# Worked Problems on a Binder for a BrnT Toxin

## The target and its site

The target is a BrnT family toxin from Rhodobium, and the chain shown may be one domain of it. BrnT proteins are the toxin halves of bacterial toxin-antitoxin pairs.

Target sequence: MRFLESQEFPEFEWNERKSESNLEKHGFDFDDAISVFEQPHLVDPCDFPDEERLLAIGLLEGVEIAVIYTIRNQNCRVISARRARKNERRAYHQAIRWLEGEGQDRLGTGQKPDR

The starting binder is a small helical protein of 94 residues.

Starting binder: SPKGLIEKELNKPVNSPEEAQAVLDELKALVDKLQEEEEDENIKLMLSQFDDELNIAQFSFEQRTKSMSPAEALKLGRKLIQFLSEQFEKLANQ

Modelled complex:
């Protein structure tokens, strides 16, 4: 699991009908969801049967969301997006606190974010 | 019960890519119906979270099998259904 300040992709791609369905189900579409990549976020490379799947956890308008994506020809292909689950929110906030120096020692102790 | 109905579908034997596709499609229809009917908020949450995994698996199967032999597609279908079984058990026991 990695914490990134931001990540750029040449392009984003997705199935438009899945983006519309996401808006109906969760209240945001994939165009909204990709804003997490412009802000501090966690990335978790997940095991998915015979395919690399990535999970980004970050904020959309102050709400923690999870974006499931793959990288295709350097582009970000968004597969799904949803509200972050409880453990994902906890991991995100622990990582943010670590980055902002809210820990005890910035000079040498590596305190890993909780997952 | 919703859990029993989903488990029954997940446990169907799969012996062809068409049967794998059928299980995924029937799971989707079942979960959609159960989400509309269910009143318990904990079960509704579980169904919504499983639906998220199901959408990814169904999409992955449809896209990746376009370039696969029937034998390869069957293997992938079985792996995806097993993955969904594992995700369902995790979500149902949270």
């Amino acid at each position: 699991m990695r914490f990134l300040e931001s990540q750029e992709f040449p392009e984003f791609e997705w199935n438009e009908r899945k983006s519309e369905s996401n808006l109906e189900k969760h209240g945001f579409d994939f165009d909204d969801a990709i804003s997490v990549f412009e802000q501090p976020h966690l990335v978790d490379p997940c095991d998915f049967p015979d395919e690399e799947r990535l999970l980004a956890i970050g904020l959309l308008e102050g709400v923690e969301i999870a974006v499931i994506y793959t990288i295709r020809n350097q582009n970000c292909r968004v597969i799904s997006a949803r509200r972050a689950r409880k453990n994902e929110r906890r991991a995100y906030h622990q990582a943010i606190r670590w980055l902002e120096g809210e820990g005890q020692d910035r000079l040498g102790t590596g305190q890993k974010p909780d997952r | 019960s919703p859990k029993g109905l989903i488990e029954k579908e997940l446990n169907k034997p799969v012996n062809s890519p068409e049967e794998a596709q059928a299980v995924l499609d029937e799971l989707k229809a079942l979960v959609d119906k159960l989400q509309e009917e269910e009143e318990d908020e904990n079960i509704k949450l579980m169904l919504s979270q499983f639906d998220d995994e199901l959408n990814i698996a169904q999409f992955s199967f449809e896209q990746r099998t376009k370039s696969m032999s029937p034998a390869e597609a069957l293997k992938l279908g079985r792996k995806l259904i097993q993955f969904l079984s594992e995700q369902f058990e995790k979500l149902a026991n949270q």

The site combines two kinds of surface. One is basic, with K18, K25, R53, R82 and R85 of the target. The other is a loop where the target's F48 and P49 offer nonpolar surface beside the acidic D50 and E51. The starting binder meets them mainly with helices 3 and 4. Everything here, structures and outcomes alike, comes from a prediction model; no assay has measured any of it. Each problem changes the running best, and a substitution is kept only if the mutant comes out ahead.

## Helix 3 against the basic patch and the loop

What happens when an acidic residue in the middle of helix 3 becomes a nonpolar one, D52->M?

Prediction: D52->M falls far behind the running best, which stays as it is. The binder's D52 forms a salt bridge with the target's K25, hydrogen-bonds to H26 and packs against R82. With M52 the model finds no pose it trusts. Methionine has no charge to offer a lysine, which probably accounts for much of the loss.

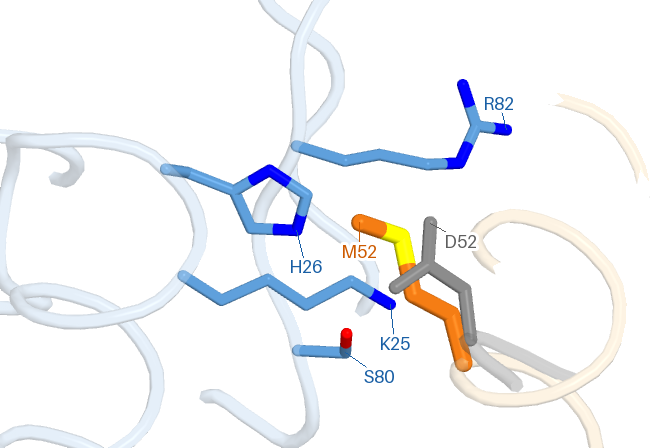
Close-up of D52->M, the mutant laid onto the earlier design's pose, with the old side chain gray, the new one orange and the target's K25, H26, S80 and R82 blue. Throughout, dashed lines are the polar contacts of just the one model drawn; only those that persist from model to model count as bonds in the text.

Further along the same helix, can the binder's arginine give way to proline, R64->P?

Prediction: predicted binding is weaker with R64->P, and R64 is kept. Its side chain hydrogen-bonds to the backbone of the target's P49 and D50, packs on D50 and forms a salt bridge with E51. No reliable pose is left for P64. Proline lacks the positive charge and tends to disrupt helices, so either effect may contribute.

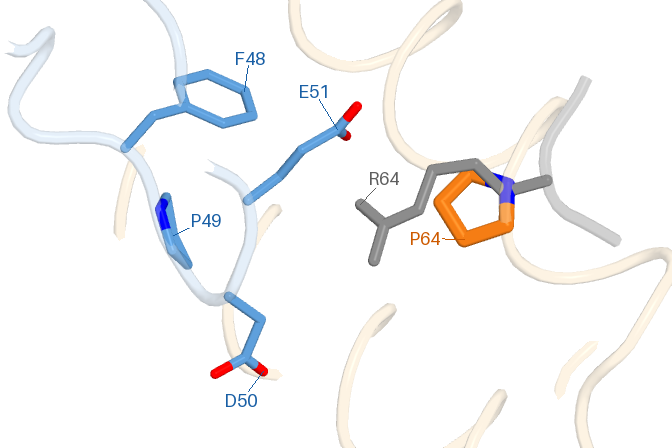
Close-up of R64->P with the target's F48, P49, D50 and E51.

Does a small polar residue serve at position 52, as in D52->S?

Prediction: D52->S scores far below the running best and is dropped. The aspartate's links to the target's K25, H26 and R82 are again at stake, and the model cannot place S52 with confidence. Serine is polar but uncharged, so it likely cannot replace the salt bridge.

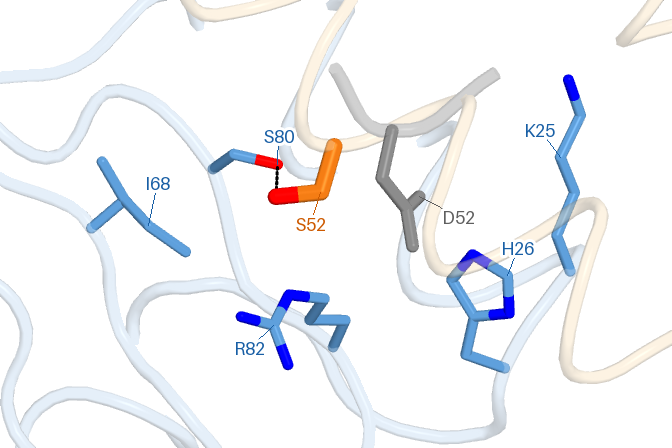
Close-up of D52->S with the target's K25, H26, I68, S80 and R82.

Next door, what if only the charge is removed and the shape is nearly kept, D51->N?

Prediction: the D51->N mutant comes out behind, so D51 remains. D51 forms a salt bridge with the target's K25, and the model gives no dependable pose for N51. As asparagine is close to aspartate in size, the lost negative charge is the likeliest reason.

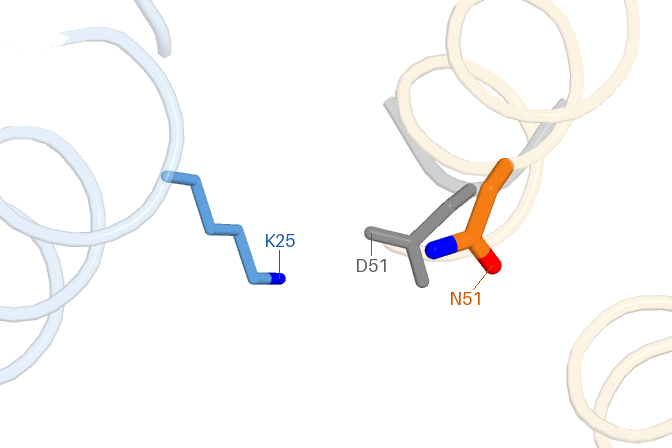
Close-up of D51->N with the target's K25.

Is there anything to gain from a nonpolar side chain at position 49, Q49->M?

Prediction: Q49->M is a predicted loss and is not carried forward. The original Q49 has only a marginal contact with the target's R85, and M49 has no pose the model stands behind. So slight a contact does not explain the drop.

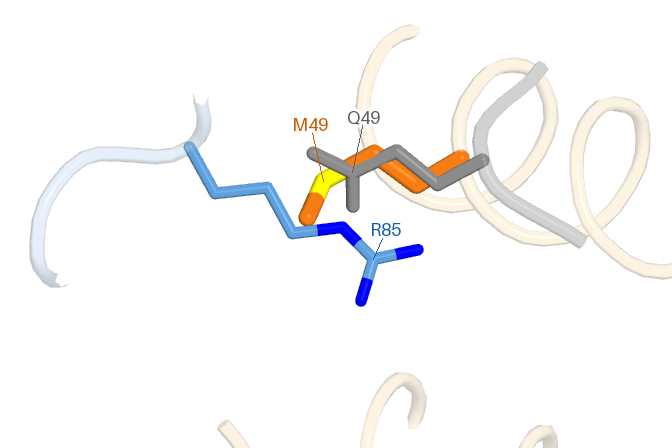
Close-up of Q49->M with the target's R85.

Could a large aromatic ring work at position 52, D52->Y?

Prediction: predicted binding is much weaker for D52->Y, and the running best is unchanged. The salt bridge to the target's K25, the hydrogen bond to H26 and the packing on R82 belong to the aspartate; Y52 gets no convincing placement. Tyrosine is both bulky and neutral, a probable mismatch for a spot beside a lysine.

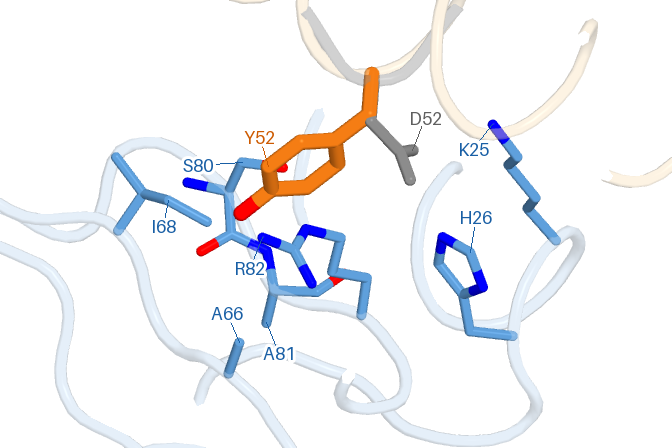
Close-up of D52->Y, the mutant laid onto the earlier design's pose, with the target's K25, H26, A66, I68, S80, A81 and R82.

At the start of this stretch, does a longer polar side chain help, S48->Q?

Prediction: S48->Q scores below the running best, so serine stays. The backbone of S48 hydrogen-bonds to the target's K25. In the mutant that bond is gone, and Q48 merely grazes H26. The greater bulk of glutamine may disturb the local fit.

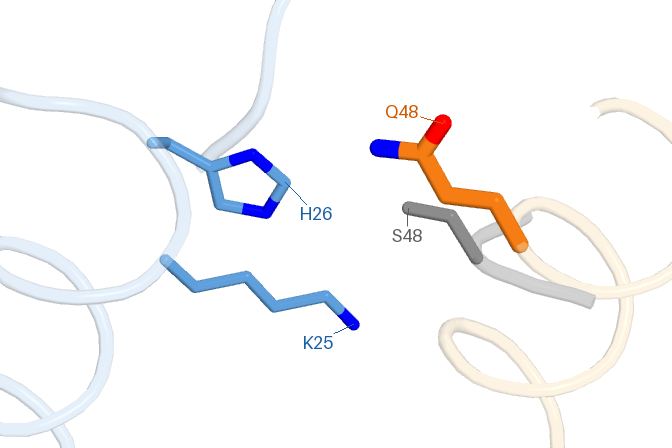
Close-up of S48->Q with the target's K25 and H26.

Can an amide of greater length stand in for the acid, D52->Q?

Prediction: D52->Q is a large predicted loss and is rejected. Where D52 engages the target's K25, H26 and R82, Q52 has no settled position. Glutamine can hydrogen-bond but carries no charge, which again suggests that polarity alone is not enough.

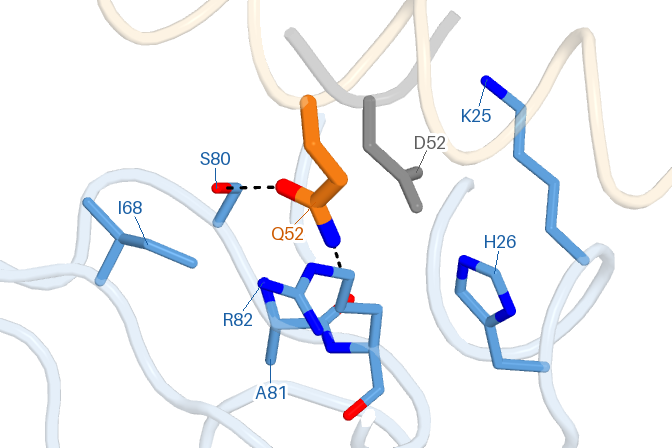
Close-up of D52->Q with the target's K25, H26, I68, S80, A81 and R82.

What if the charge is kept and only the length grows, D52->E?

Prediction: D52->E also comes out behind, and D52 is retained. E52 packs on the target's R82 and forms a salt bridge with it, but the links to K25 and H26 disappear, as does the backbone hydrogen bond from the binder's S48 to K25. The longer side chain probably shifts the charge from one basic partner to another.

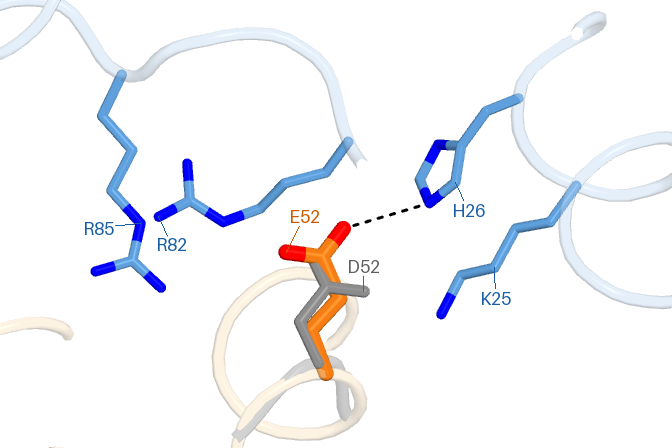
Close-up of D52->E with the target's K25, H26, R82 and R85.

## Helix 2 beside the lysines

Helix 2 carries a lysine at position 28. What does exchanging it for a neutral amide do, K28->Q?

Prediction: predicted binding is stronger, and K28->Q joins the running best. K28 has no steady contact with the target, while Q28 hydrogen-bonds to K18. The pose shifts: the binder's D32 now packs on K25 and forms a salt bridge with it, and Q35 hydrogen-bonds to it. In exchange, S48 and D52 give up their bonds to K25, and D52 its bond to H26. Removing a positive charge near the target's lysines plausibly eases repulsion.

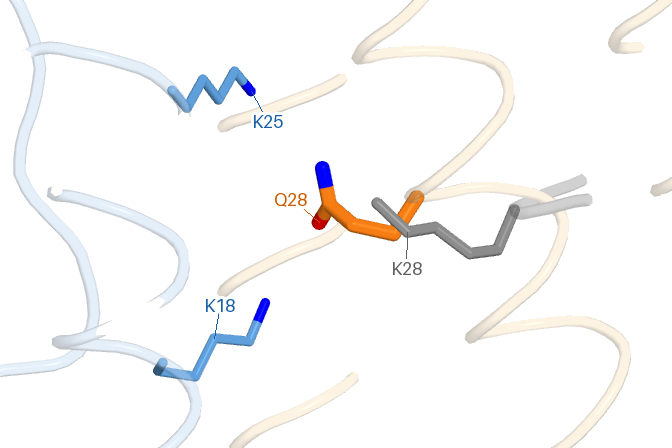
Close-up of K28->Q with the target's K18 and K25.

## Helices 3 and 4 around F48

Two nonpolar residues change together, one on each helix. How does I56->K + F83->M fare?

Prediction: the double mutant falls far behind, and neither substitution is kept. In the running best, I56 packs on the target's F48, R53 and I68, and F83 on F48 and P49. The model offers no credible pose for K56 or M83. A charged lysine suits nonpolar neighbors poorly, but the pair cannot be separated, so the blame stays shared.

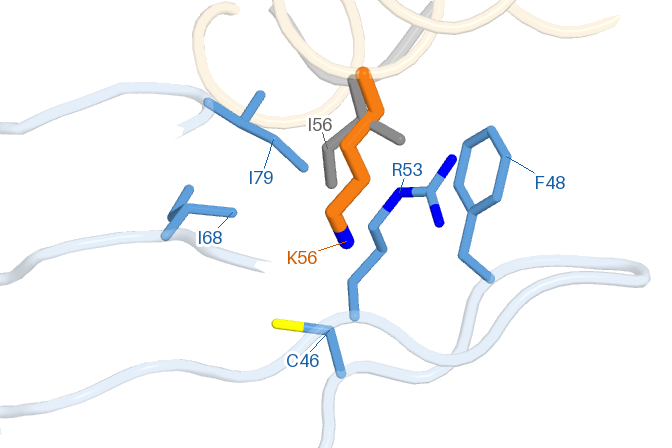
Close-up of I56->K, the mutant laid onto the earlier design's pose, with the target's C46, F48, R53, I68 and I79.

Another pair lies within helix 3: one nonpolar side chain is reshaped and an aromatic one becomes acidic. What of I56->L + F59->D?

Prediction: this mutant comes out ahead, and both substitutions are carried forward. L56 still packs on the target's F48 and R53, and now on T70 and I79 instead of I68. F59 packs on R53, T70, R77 and I79; D59 forms salt bridges with R72 and R77 while still packing on R77 and I79. Elsewhere, the binder's D51 loses its salt bridge with K25. An acid among arginines is a sensible match, though no test here credits either substitution alone.

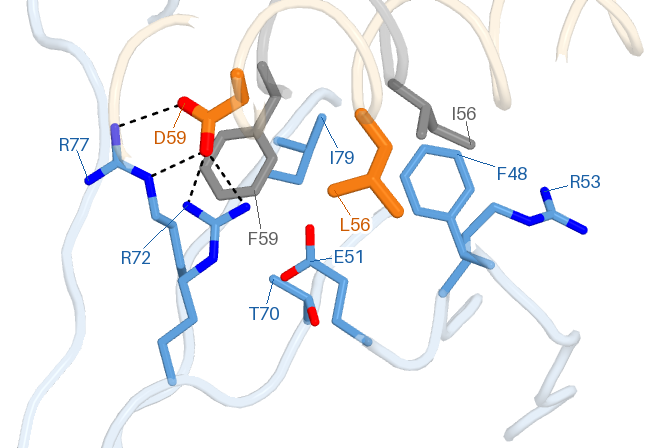
Close-up of I56->L + F59->D with the target's F48, E51, R53, T70, R72, R77 and I79.

## Helix 3 along the arginines

With an aspartate now at position 59, does the longer acid do as well, D59->E?

Prediction: D59->E scores far below the running best and is discarded. E59 keeps a salt bridge with the target's R77 but loses the one with R72 and the packing on R77 and I79. The pose shifts, and the binder's D52 loses its salt bridge with R82. Both residues are acidic, so length rather than charge is the probable difficulty.

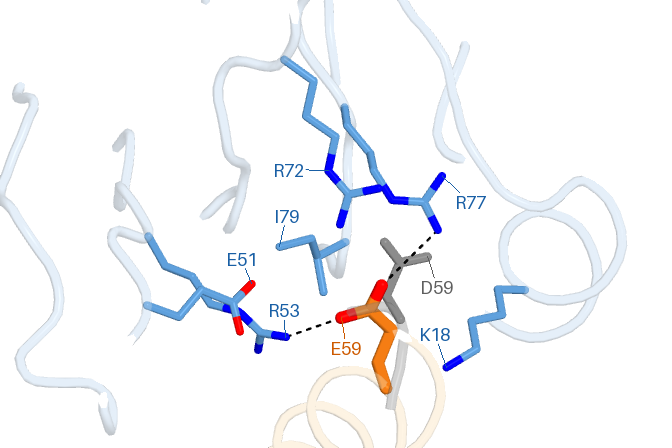
Close-up of D59->E with the target's K18, E51, R53, R72, R77 and I79.

In the new pose position 52 has new neighbors. Is a nonpolar residue acceptable there now, D52->L?

Prediction: D52->L is a predicted loss, and the aspartate stays. D52 here packs on the target's I68 and forms salt bridges with R82 and R85, despite lying near the like-charged E88. L52 keeps only the packing on I68. Losing the charge that pairs with two arginines likely outweighs any relief from E88.

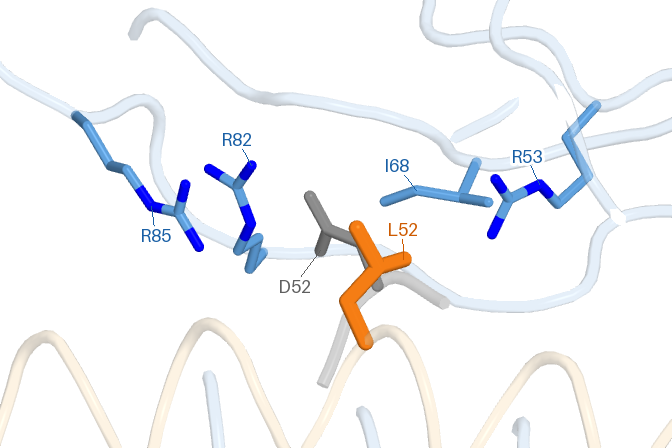
Close-up of D52->L with the target's R53, I68, R82 and R85.

And serine at the same place, D52->S, on this running best?

Prediction: the mutant comes out behind once more, and D52 is kept. S52 makes only glancing contact with the target's I68, S80 and R82, and both salt bridges are lost. Some hydrogen bonds appear elsewhere, including one from the binder's Q28 to K18, without rescuing the design. A small neutral side chain probably cannot satisfy the arginines.

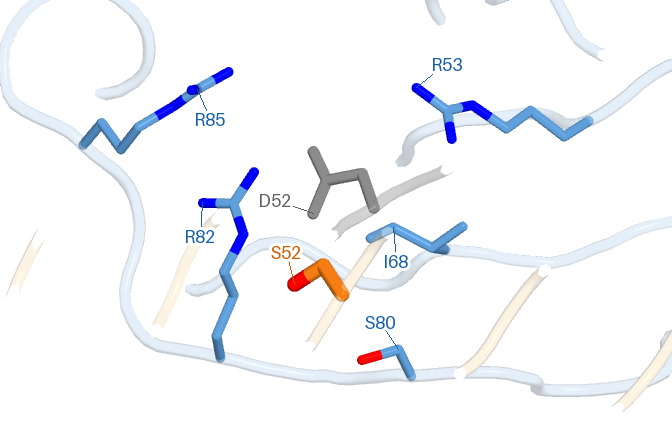
Close-up of D52->S with the target's R53, I68, S80, R82 and R85.

Would an acid also be welcome one turn away, L56->E?

Prediction: predicted binding is weaker with L56->E, so leucine remains. L56 packs on the target's F48, R53, T70 and I79. E56 packs on I68 and S80 instead, hydrogen-bonds to S80 and, through its backbone, to R53. It loses contact with F48, and a charged group is likely a poor partner for that nonpolar ring.

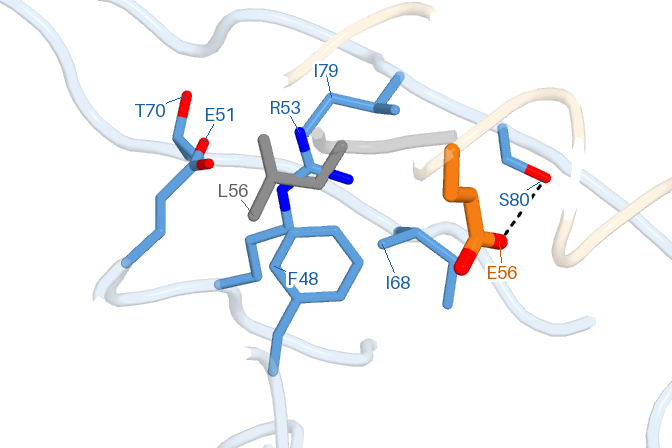
Close-up of L56->E with the target's F48, E51, R53, I68, T70, I79 and S80.

Back at position 59, what if the size is kept and the charge removed, D59->N?

Prediction: D59->N falls below the running best and goes no further. The salt bridges to the target's R72 and R77 vanish, and N59 has just a faint contact with K18 in a shifted pose. The missing charge is a reasonable cause. Why the drop is smaller than for glutamate, the contacts do not say.

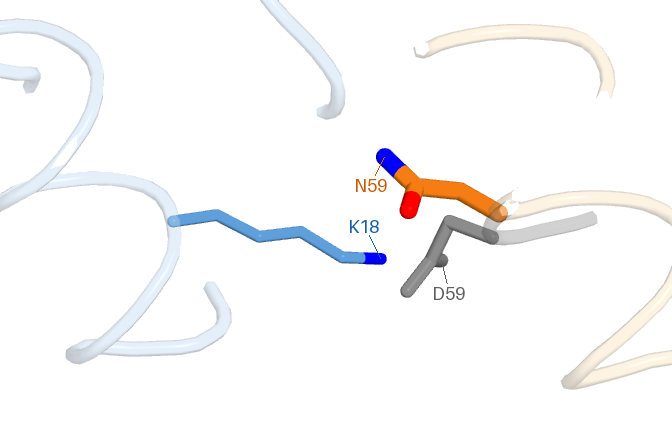
Close-up of D59->N, the old binder laid onto the new pose, with the target's K18.

## The R85 edge

At the beginning of helix 3, does swapping a leucine for a larger aromatic matter, L45->F?

Prediction: L45->F is about level with the running best, so L45 stays in place. The leucine has only a fringe contact with the target's R85, whereas F45 packs on R85 and N87. The larger ring probably reaches more surface, yet this brings no predicted gain.

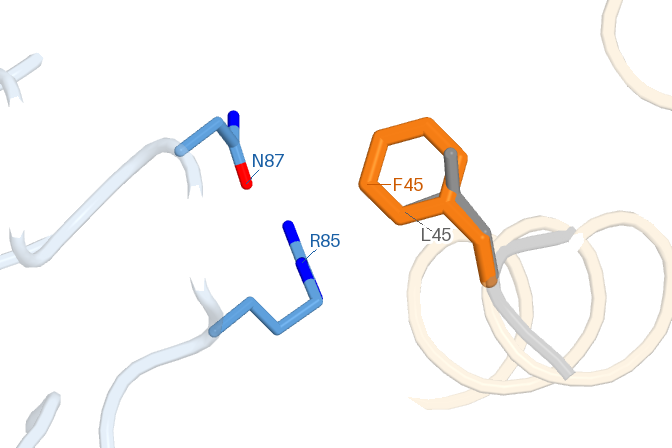
Close-up of L45->F with the target's R85 and N87.

## Helix 4 over the loop

On helix 4, what does a larger aromatic do in place of phenylalanine, F83->W?

Prediction: F83->W comes out far ahead and becomes the running best. Both side chains pack on the target's F48 and P49. Elsewhere, the binder's Q28 bonds to K18, Q35 to K25, and D51 regains its salt bridge with K25, while L56 loses its packing on T70 and I79. Tryptophan's larger aromatic surface may suit the loop, but the contacts do not fully explain so large a gain.

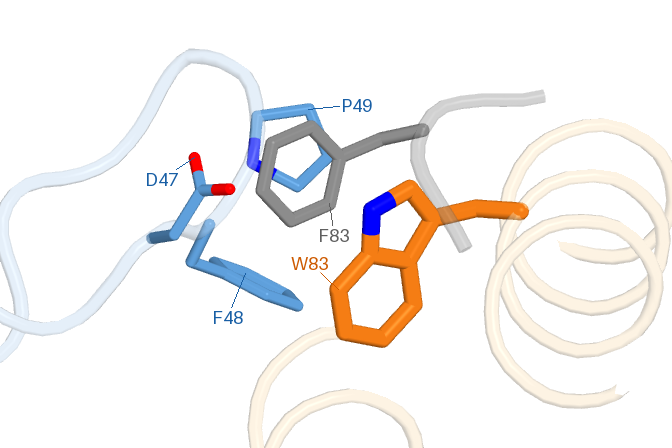
Close-up of F83->W with the target's D47, F48 and P49.

The overall best design is therefore the starting binder with K28->Q + I56->L + F59->D + F83->W, and its predicted binding is far stronger than the start's.

Final binder: SPKGLIEKELNKPVNSPEEAQAVLDELQALVDKLQEEEEDENIKLMLSQFDDELNLAQDSFEQRTKSMSPAEALKLGRKLIQWLSEQFEKLANQ

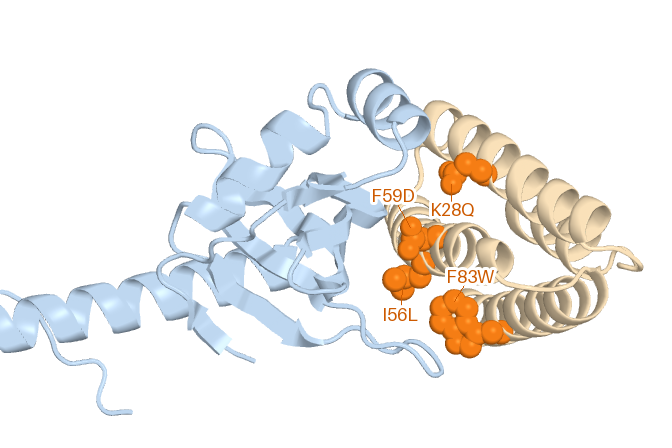
The whole final complex, target pale blue and binder pale orange, with the side chains that differ from the start as orange spheres.

## What this target wants from a binder

The predictions favor acids, precisely sized, against the target's basic surface. Position 52 is the clearest case: methionine, serine, tyrosine, glutamine and glutamate all lose on the starting design, and leucine and serine lose again after the pose has changed. Aspartate is the best residue tried there, whether it faces K25 or R82 and R85. At position 59, aspartate arrives together with L56, so its own share of that gain is unknown; once it is present, both glutamate and asparagine are worse. D51 also appears worth keeping, on the evidence of one substitution.

Against F48 and its neighbors, the binder needs nonpolar bulk. Position 56 favors leucine over glutamate, while the choice between leucine and isoleucine is untested on its own. Position 83 favors tryptophan over phenylalanine; methionine fails there only in company with K56.

Near the target's lysines, the neutral Q28 is preferred to a lysine. Beside the acidic D50 and E51, the positive R64 is worth keeping, and proline is to be avoided. S48 and Q49 are better left alone in the single tests made, and position 45 seems tolerant. Above all, the predictions advise against neutralizing or lengthening the aspartates at 52 and 59, and against placing a charge where the binder meets F48.